Q: What surface does this nanobody cover on its target, a stage 0 sporulation protein A homolog from Eubacteriales?

Target: MDNEKTVLIIDNGSEIIYNLKLVLWNLGCMIYESGKEDESITYIVTKKPEIIFISLDTAKTDDFALLHKIRELHDCLLIVYSNGISREELEHCINASVNEVLLNPEAQLERLRKLVSS

Starting nanobody: QVQLQESGGGLVQAGGSLRLSCAASGTTLSKRYSGWYRQAPGKEREFVATILWLESTFYADSVKGRFTISRDNAKNTVYLQMNSLKPEDTAVYYCAVGPEGGKSGRNKWDYWGQGTQVTVSS

This is the structural model for those sequences.
Amino acid sequence: MDNEKTVLIIDNGSEIIYNLKLVLWNLGCMIYESGKEDESITYIVTKKPEIIFISLDTAKTDDFALLHKIRELHDCLLIVYSNGISREELEHCINASVNEVLLNPEAQLERLRKLVSS
Amino acid sequence: QVQLQESGGGLVQAGGSLRLSCAASGTTLSKRYSGWYRQAPGKEREFVATILWLESTFYADSVKGRFTISRDNAKNTVYLQMNSLKPEDTAVYYCAVGPEGGKSGRNKWDYWGQGTQVTVSS
Repeated sequence: MDNEKTVLIIDNGSEIIYNLKLVLWNLGCMIYESGKEDESITYIVTKKPEIIFISLDTAKTDDFALLHKIRELHDCLLIVYSNGISREELEHCINASVNEVLLNPEAQLERLRKLVSS
Repeated sequence: QVQLQESGGGLVQAGGSLRLSCAASGTTLSKRYSGWYRQAPGKEREFVATILWLESTFYADSVKGRFTISRDNAKNTVYLQMNSLKPEDTAVYYCAVGPEGGKSGRNKWDYWGQGTQVTVSS
């Protein structure tokens, strides 16, 4: 069983990042985290994470240009998380080939377990 | 090679229910997002519902609370349960699937079905 996934979390200051980290750590993930575009790009290039989580607020940087740039740089599972999402925001995520949108991720243990196990 | 086959459309009285199915062949749906769109005569195709990789669901405001999208990975089929149907729901309904998960998609939707007619009489 290979359950040690490399995960990058991109979040520019949300409070829910701590709970996401704890869940992913308990699931056996190797976690890197970043709050800035340049650092995020460095981690993507050097660590080649299997899964990227990005908060919606961070994904919206420069009218979603950051989200598109991340997808362009790396083929991986790309997950946006938030406490809520509008239809327009969802369409931007789909246009950037986001694989999943997790609402209230601290309450999503079974979904996170399924994602890590895949 | 990838084919999406819709079924379950038809004529129904207002207030009735229908369940649409979209069976996929040539690919697996469990690692793709899927959705339903509809197009009424003289109108542009409009979003109805989507289901993402881990089964998060999202709906157009006009159908929220009445329609439910779901996916059966074992049957490689996505469904749209349509309750409390209104004449305004009359349209051709298309299923669509997005790019394979973990890959950079070039299109929002890679494949579309042929459509199934839903007609709601008043």

A: With both chains numbered sequentially, the binder's CDR2 lies along the target strand carrying E100 and V101, between hydrophobic I85, L90 and I94 and the helix bearing R111, K114 and L115. CDR3 reaches toward target R71, D75 and C76. All structures and binding changes here are computed, with no measurement to confirm them.

Q: What would you anticipate from L54Y in the binder's CDR2?

A: A predicted decline. L54 rests against target E100, R111, K114 and L115, and its backbone hydrogen-bonds to E100. The mutant has no reliable pose, but tyrosine may fit this niche less well than branched leucine.

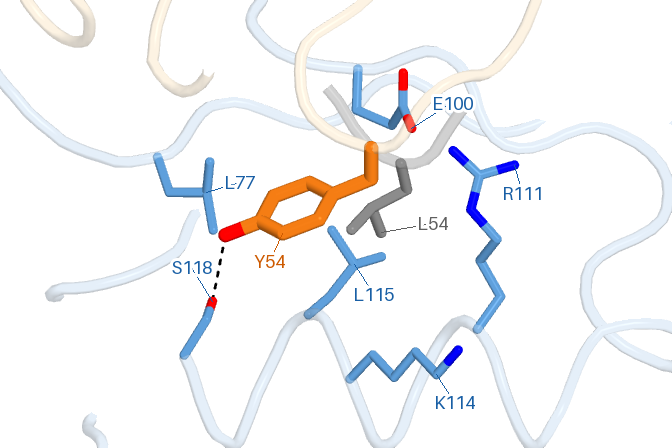
L54Y near target E100, R111, K114 and L115, with the old side chain gray, the new one orange and target residues blue. The close-ups each come from a single predicted structure, whose polar contacts are dashed; some don't hold up in repeat predictions, and the text doesn't count them.

Q: Should I expect F58I to leave binding intact or change it?

A: Change it for the worse, by prediction. In CDR2, F58 covers target I85, L90 and V101. The mutant's placement is uncertain; isoleucine is also hydrophobic, but probably cannot span that patch as a ring does.

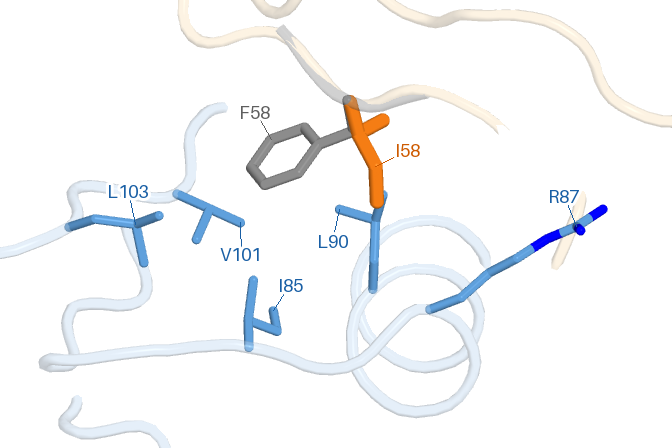
F58I overlaid on the earlier pose, near target I85, L90 and V101.

Q: How do you rate L54E/R106G?

A: Most likely harmful to predicted binding, and no dependable pose emerges. Glutamate could suit target R111 and K114, but it replaces leucine's hydrophobic contact with a negative charge near target E100. CDR3's R106 has no persistent contact, though glycine could loosen the loop. Either mutation may contribute.

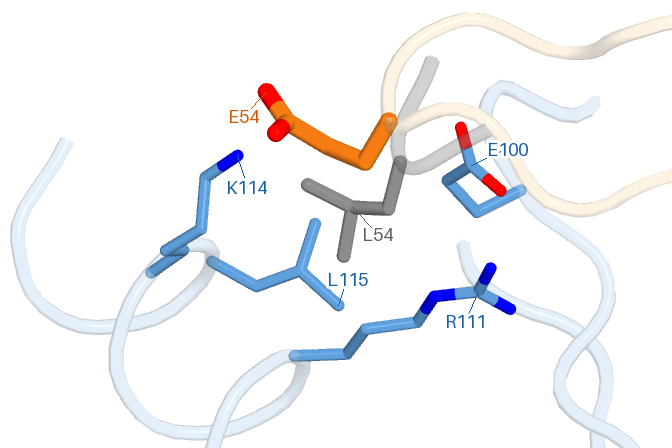
L54E near target E100, R111, K114 and L115.

Q: Is the S56Y mutant predicted to be the better binder?

A: No, it is predicted worse. S56 in CDR2 hydrogen-bonds to target E100, R111 and the V101 backbone. The mutant cannot be placed with confidence; tyrosine presumably holds its hydroxyl too far out to keep those bonds.

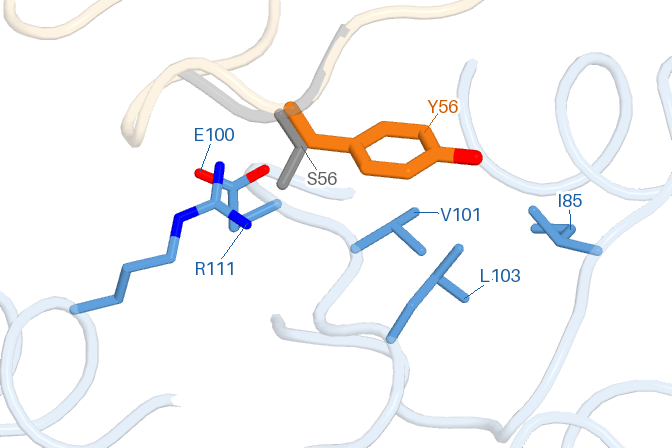
S56Y near target E100, V101 and R111.

Q: Does L54F bring stronger binding than the current lead, the starting design?

A: No, predicted binding weakens, again without a trustworthy pose. Phenylalanine lacks tyrosine's hydroxyl and also loses, which suggests that a ring fits poorly where leucine meets target R111, K114 and L115.

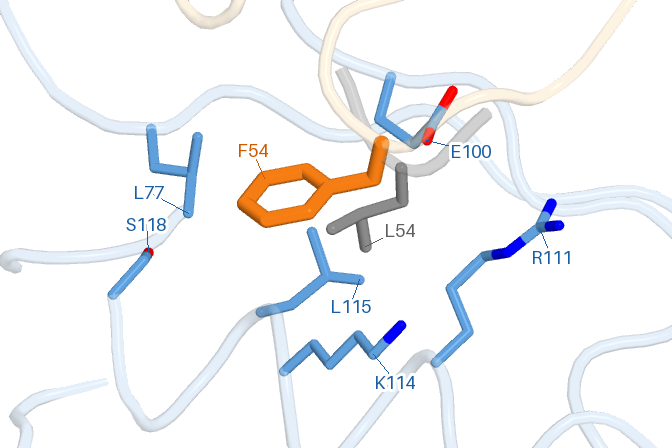
L54F near target E100, R111, K114 and L115.

Q: What outcome would you anticipate for L52F?

A: A predicted improvement, making this the current lead. L52 in CDR2 touches target E100 and V101; phenylalanine keeps both and reaches L90 and I94, apparently filling hydrophobic space that leucine leaves open. Elsewhere, binder Y33 gains contact with target S97, F58 with L103, and W109 with I94.

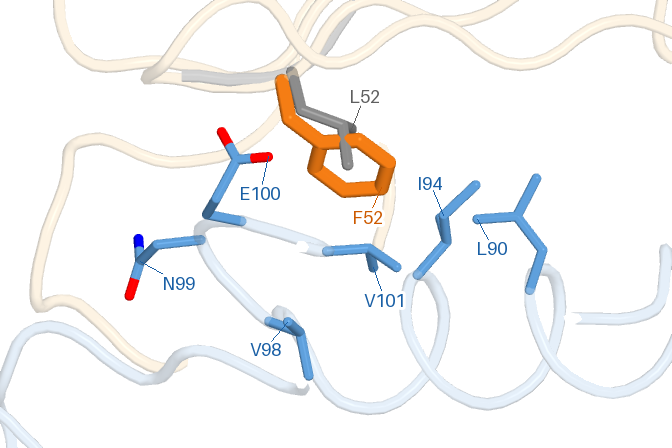
L52F near target L90, I94, E100 and V101.

Q: Would G101A/K103Y in CDR3 leave binding intact?

A: It is predicted to worsen it. Binder G101 only grazes target L77 and N99, while alanine settles against N99. K103 brushes target R71 and D75, and tyrosine merely adds a faint touch on S97. Binder Y33 loses its S97 contact, but these small shifts do not clearly explain the decline.

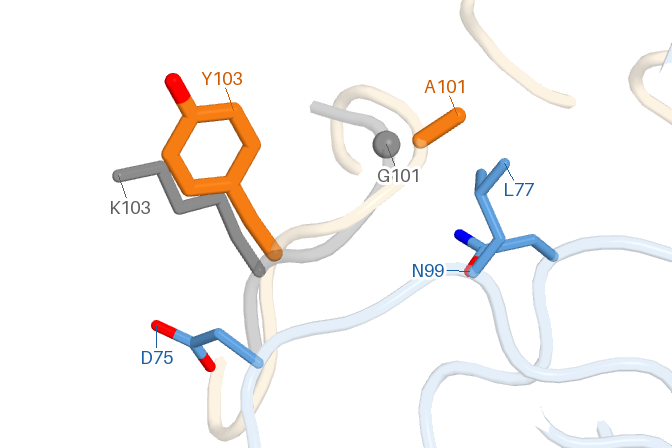
G101A/K103Y near target D75, L77 and N99.

Q: Rate S56Y/K108S for me.

A: Very harmful, the predictions say, with no credible pose. Tyrosine again replaces the serine bonded to target E100, R111 and V101. CDR3's K108 lies against target I94 and N95, which a short serine may not reach. S56Y already loses alone, while the share of K108S is unknown.

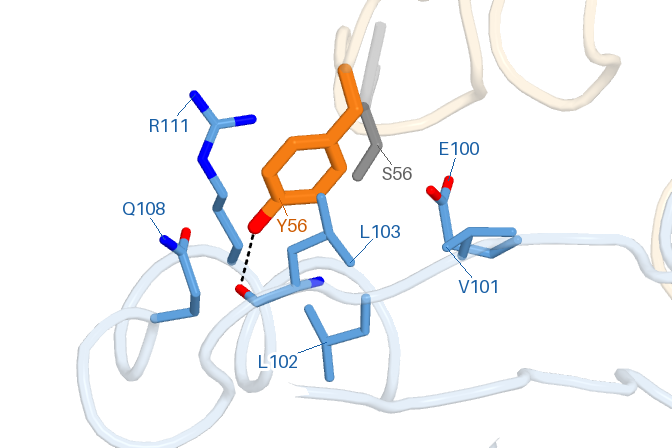
S56Y near target E100, V101 and R111.

Q: Is F52L/G102P predicted to bind better?

A: No, far worse. Returning to leucine gives up target L90 and I94. In CDR3, proline leans on target C76 and L77 but loses G102's backbone hydrogen bond to C76, plausibly because it has no amide hydrogen. Binder Y33 also loses S97 and its bond to the I94 backbone, and K108 loses N95. The reversal undoes a known gain, and proline may add to the cost.

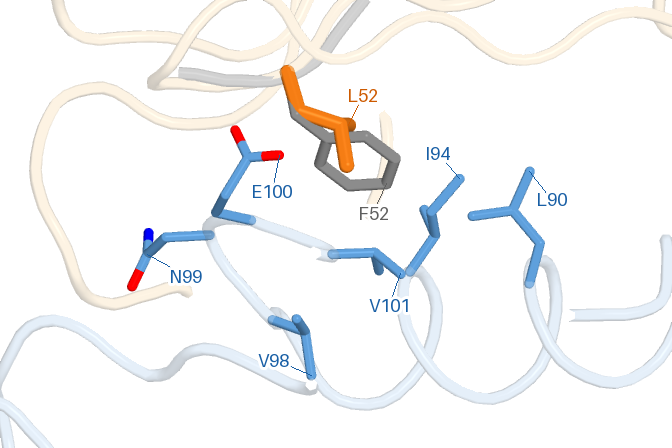
F52L near target L90, I94, E100 and V101.

Q: Does G101A/S104W strengthen binding over the current lead?

A: No, predicted binding weakens sharply, and the pose is unresolved. Binder G101 has only glancing contact with target L77 and N99, while S104 in CDR3 sits against R71. Tryptophan may be too bulky for this polar edge, though its effect cannot be separated from alanine's.

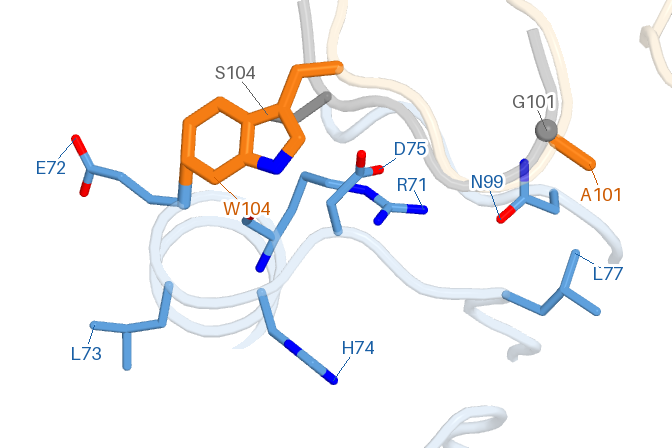
G101A/S104W near target R71, D75, L77 and N99.

Q: What would you anticipate from G102S?

A: Essentially no predicted change, so the current lead stays. Serine keeps the backbone bond to target C76, adds one from its backbone to R71, and touches C76 and L77. Binder G101 also gains a backbone bond to N99. A small side chain seems tolerated, but the extra contacts bring no evident benefit.

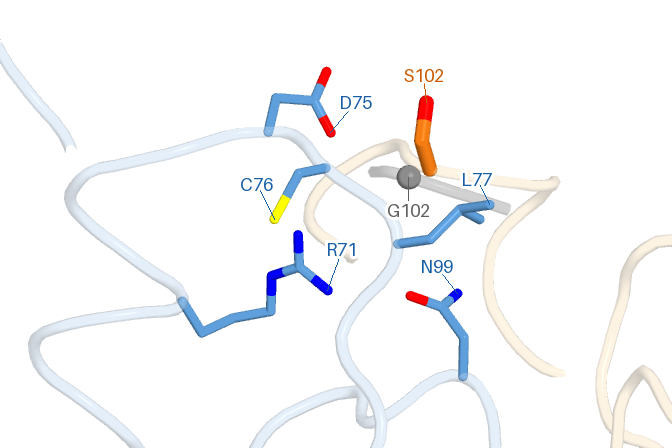
G102S near target R71, C76 and L77.

Q: Should I expect T50P/S56P to change binding?

A: Yes, greatly for the worse in the prediction, with no reliable placement. T50 in CDR2 only skims target I94, but proline at 56 removes the hydroxyl suited to E100, R111 and V101. Either proline could also distort the CDR2 backbone.

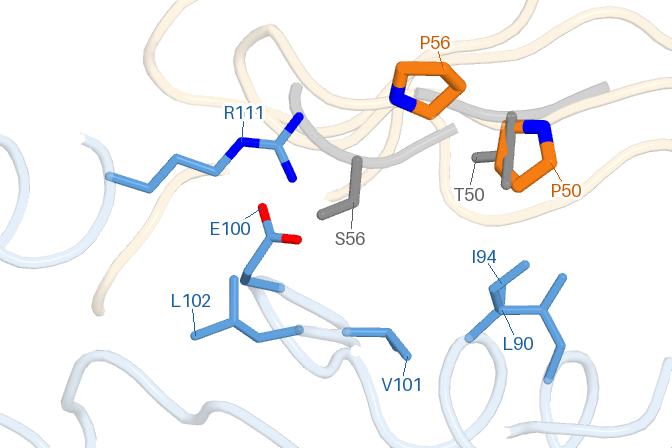
T50P/S56P overlaid on the earlier pose, near target I94, E100, V101 and R111.

Q: How would you rate F52Q/S56N?

A: Most likely very harmful; the modelled complex is uncertain too. Glutamine puts a polar amide where the ring meets target L90 and I94. Asparagine can hydrogen-bond, but perhaps not at serine's short distance from E100 and V101. The blame cannot be divided.

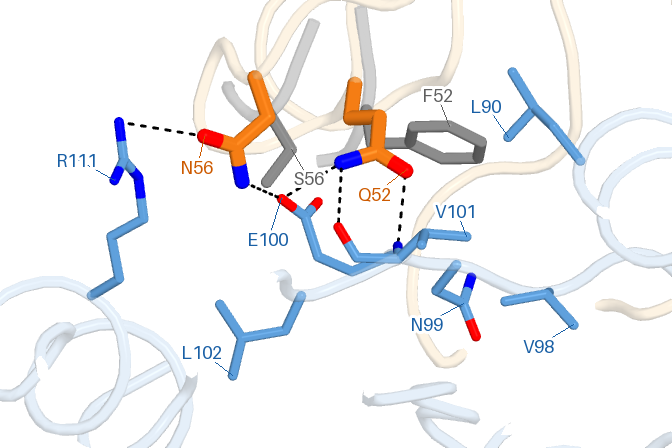
F52Q/S56N near target L90, E100, V101 and R111.

Q: Is T50S/F58D predicted to be the better binder?

A: No, much worse, and without a dependable pose. Serine trims a threonine that hardly reaches target I94. Aspartate puts a charge where F58 covers I85, L90, V101 and L103. That seems the likelier problem, although neither mutation is tested alone.

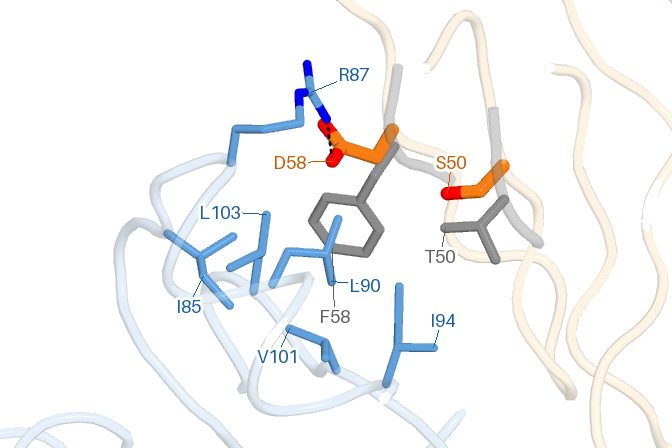
T50S/F58D near target I85, L90, I94, V101 and L103.

Q: Does Y33R/K103Y give stronger binding than the current lead?

A: Yes, predicted binding strengthens, and both mutations are carried forward. In CDR1, Y33 touches target I94 and S97 and hydrogen-bonds to the I94 backbone. Arginine still lies against I94 but bonds to the V98 backbone instead; its long, positive side chain suits backbone carbonyls. Y103 just grazes target D75, losing lysine's faint touch on R71. The contacts point toward R33, without isolating it.

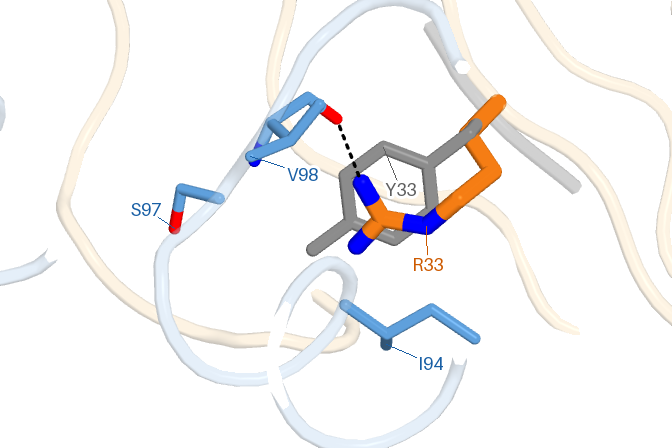
Y33R near target I94, S97 and V98.

Q: What outcome would you anticipate for F52S/S56V?

A: A steep predicted decline, with no convincing pose. Serine removes the ring that now touches target L90, N99, E100 and V101. Valine has no hydroxyl to maintain S56's bonds to E100, R111 and V101. Both losses plausibly matter.

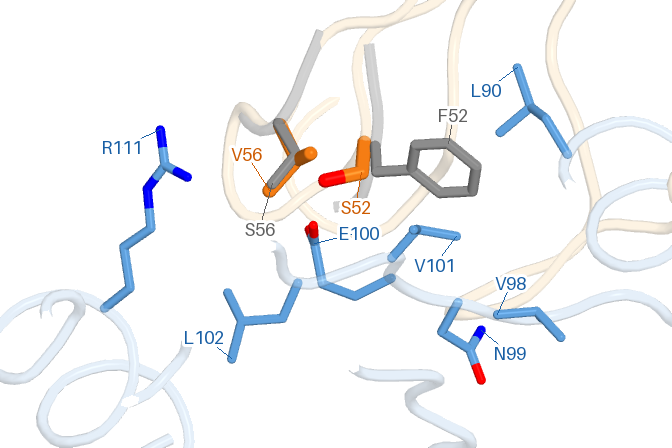
F52S/S56V overlaid on the earlier pose, near target L90, E100, V101 and R111.

Q: Should I expect T50I/G101A to leave binding intact or change it?

A: Change it much for the better, by prediction, so it becomes the current lead. T50 only brushes target L90, whereas isoleucine rests against I94, a good hydrophobic match. Alanine, like glycine, scarcely touches L77 and N99. Binder R33 gains a bond to the I94 backbone, while S56 loses its bond to R111. I50 offers the more visible explanation, but alanine may help by stiffening CDR3.

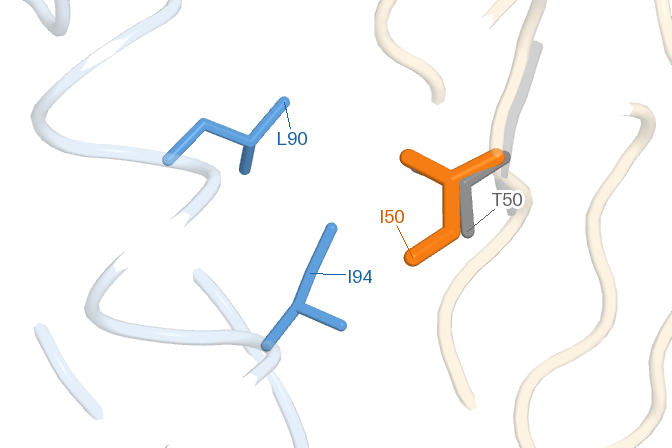
T50I near target L90 and I94.

Q: Which design comes out best overall?

A: The one carrying Y33R/T50I/L52F/G101A/K103Y. It is predicted to bind far better than the start, with a confidently modelled interface.

Final nanobody: QVQLQESGGGLVQAGGSLRLSCAASGTTLSKRRSGWYRQAPGKEREFVAIIFWLESTFYADSVKGRFTISRDNAKNTVYLQMNSLKPEDTAVYYCAVGPEAGYSGRNKWDYWGQGTQVTVSS

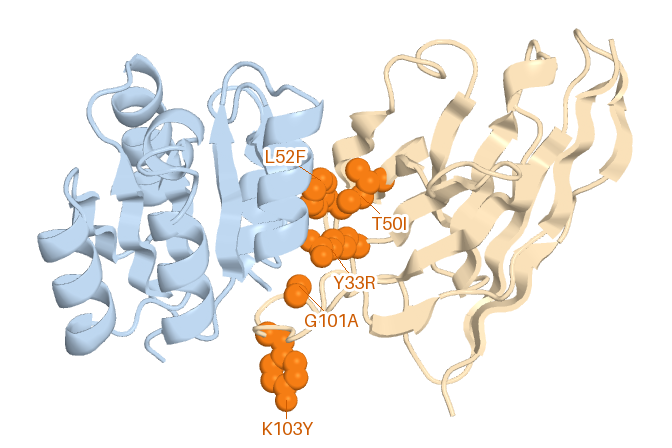
The final complex, with the target pale blue, the binder pale orange and side chains that differ from the start as orange spheres.

Q: What does this target want from a binder?

A: The predictions favor hydrophobic coverage of target I85, L90, I94, V101 and L103, with phenylalanine at binder 52 and 58 and probably isoleucine at 50. Framework F47 and CDR3's W109 border that patch. Along the target strand, they favor leucine at 54 and a small hydroxyl at 56 bonding to E100 and the V101 backbone, while binder W53 pairs its backbone with N99.

Around the edge, the favored design has arginine at 33 reaching the target's I94 and V98 backbone, and serine at 104 beside R71 and D75. Glycine or serine at 102 preserves the backbone bond to C76. A101 and Y103 each appear in both winning and losing mutants, so their own value is unsettled.

The predictions argue against rings at 54, tyrosine at 56, and trading the ring at 52 or 58 for a branched side chain. On the weaker evidence of paired mutations, they also disfavor polar residues at 52 or 58, glutamate at 54, other replacements for S56, tryptophan at 104, and proline at 50 or 102.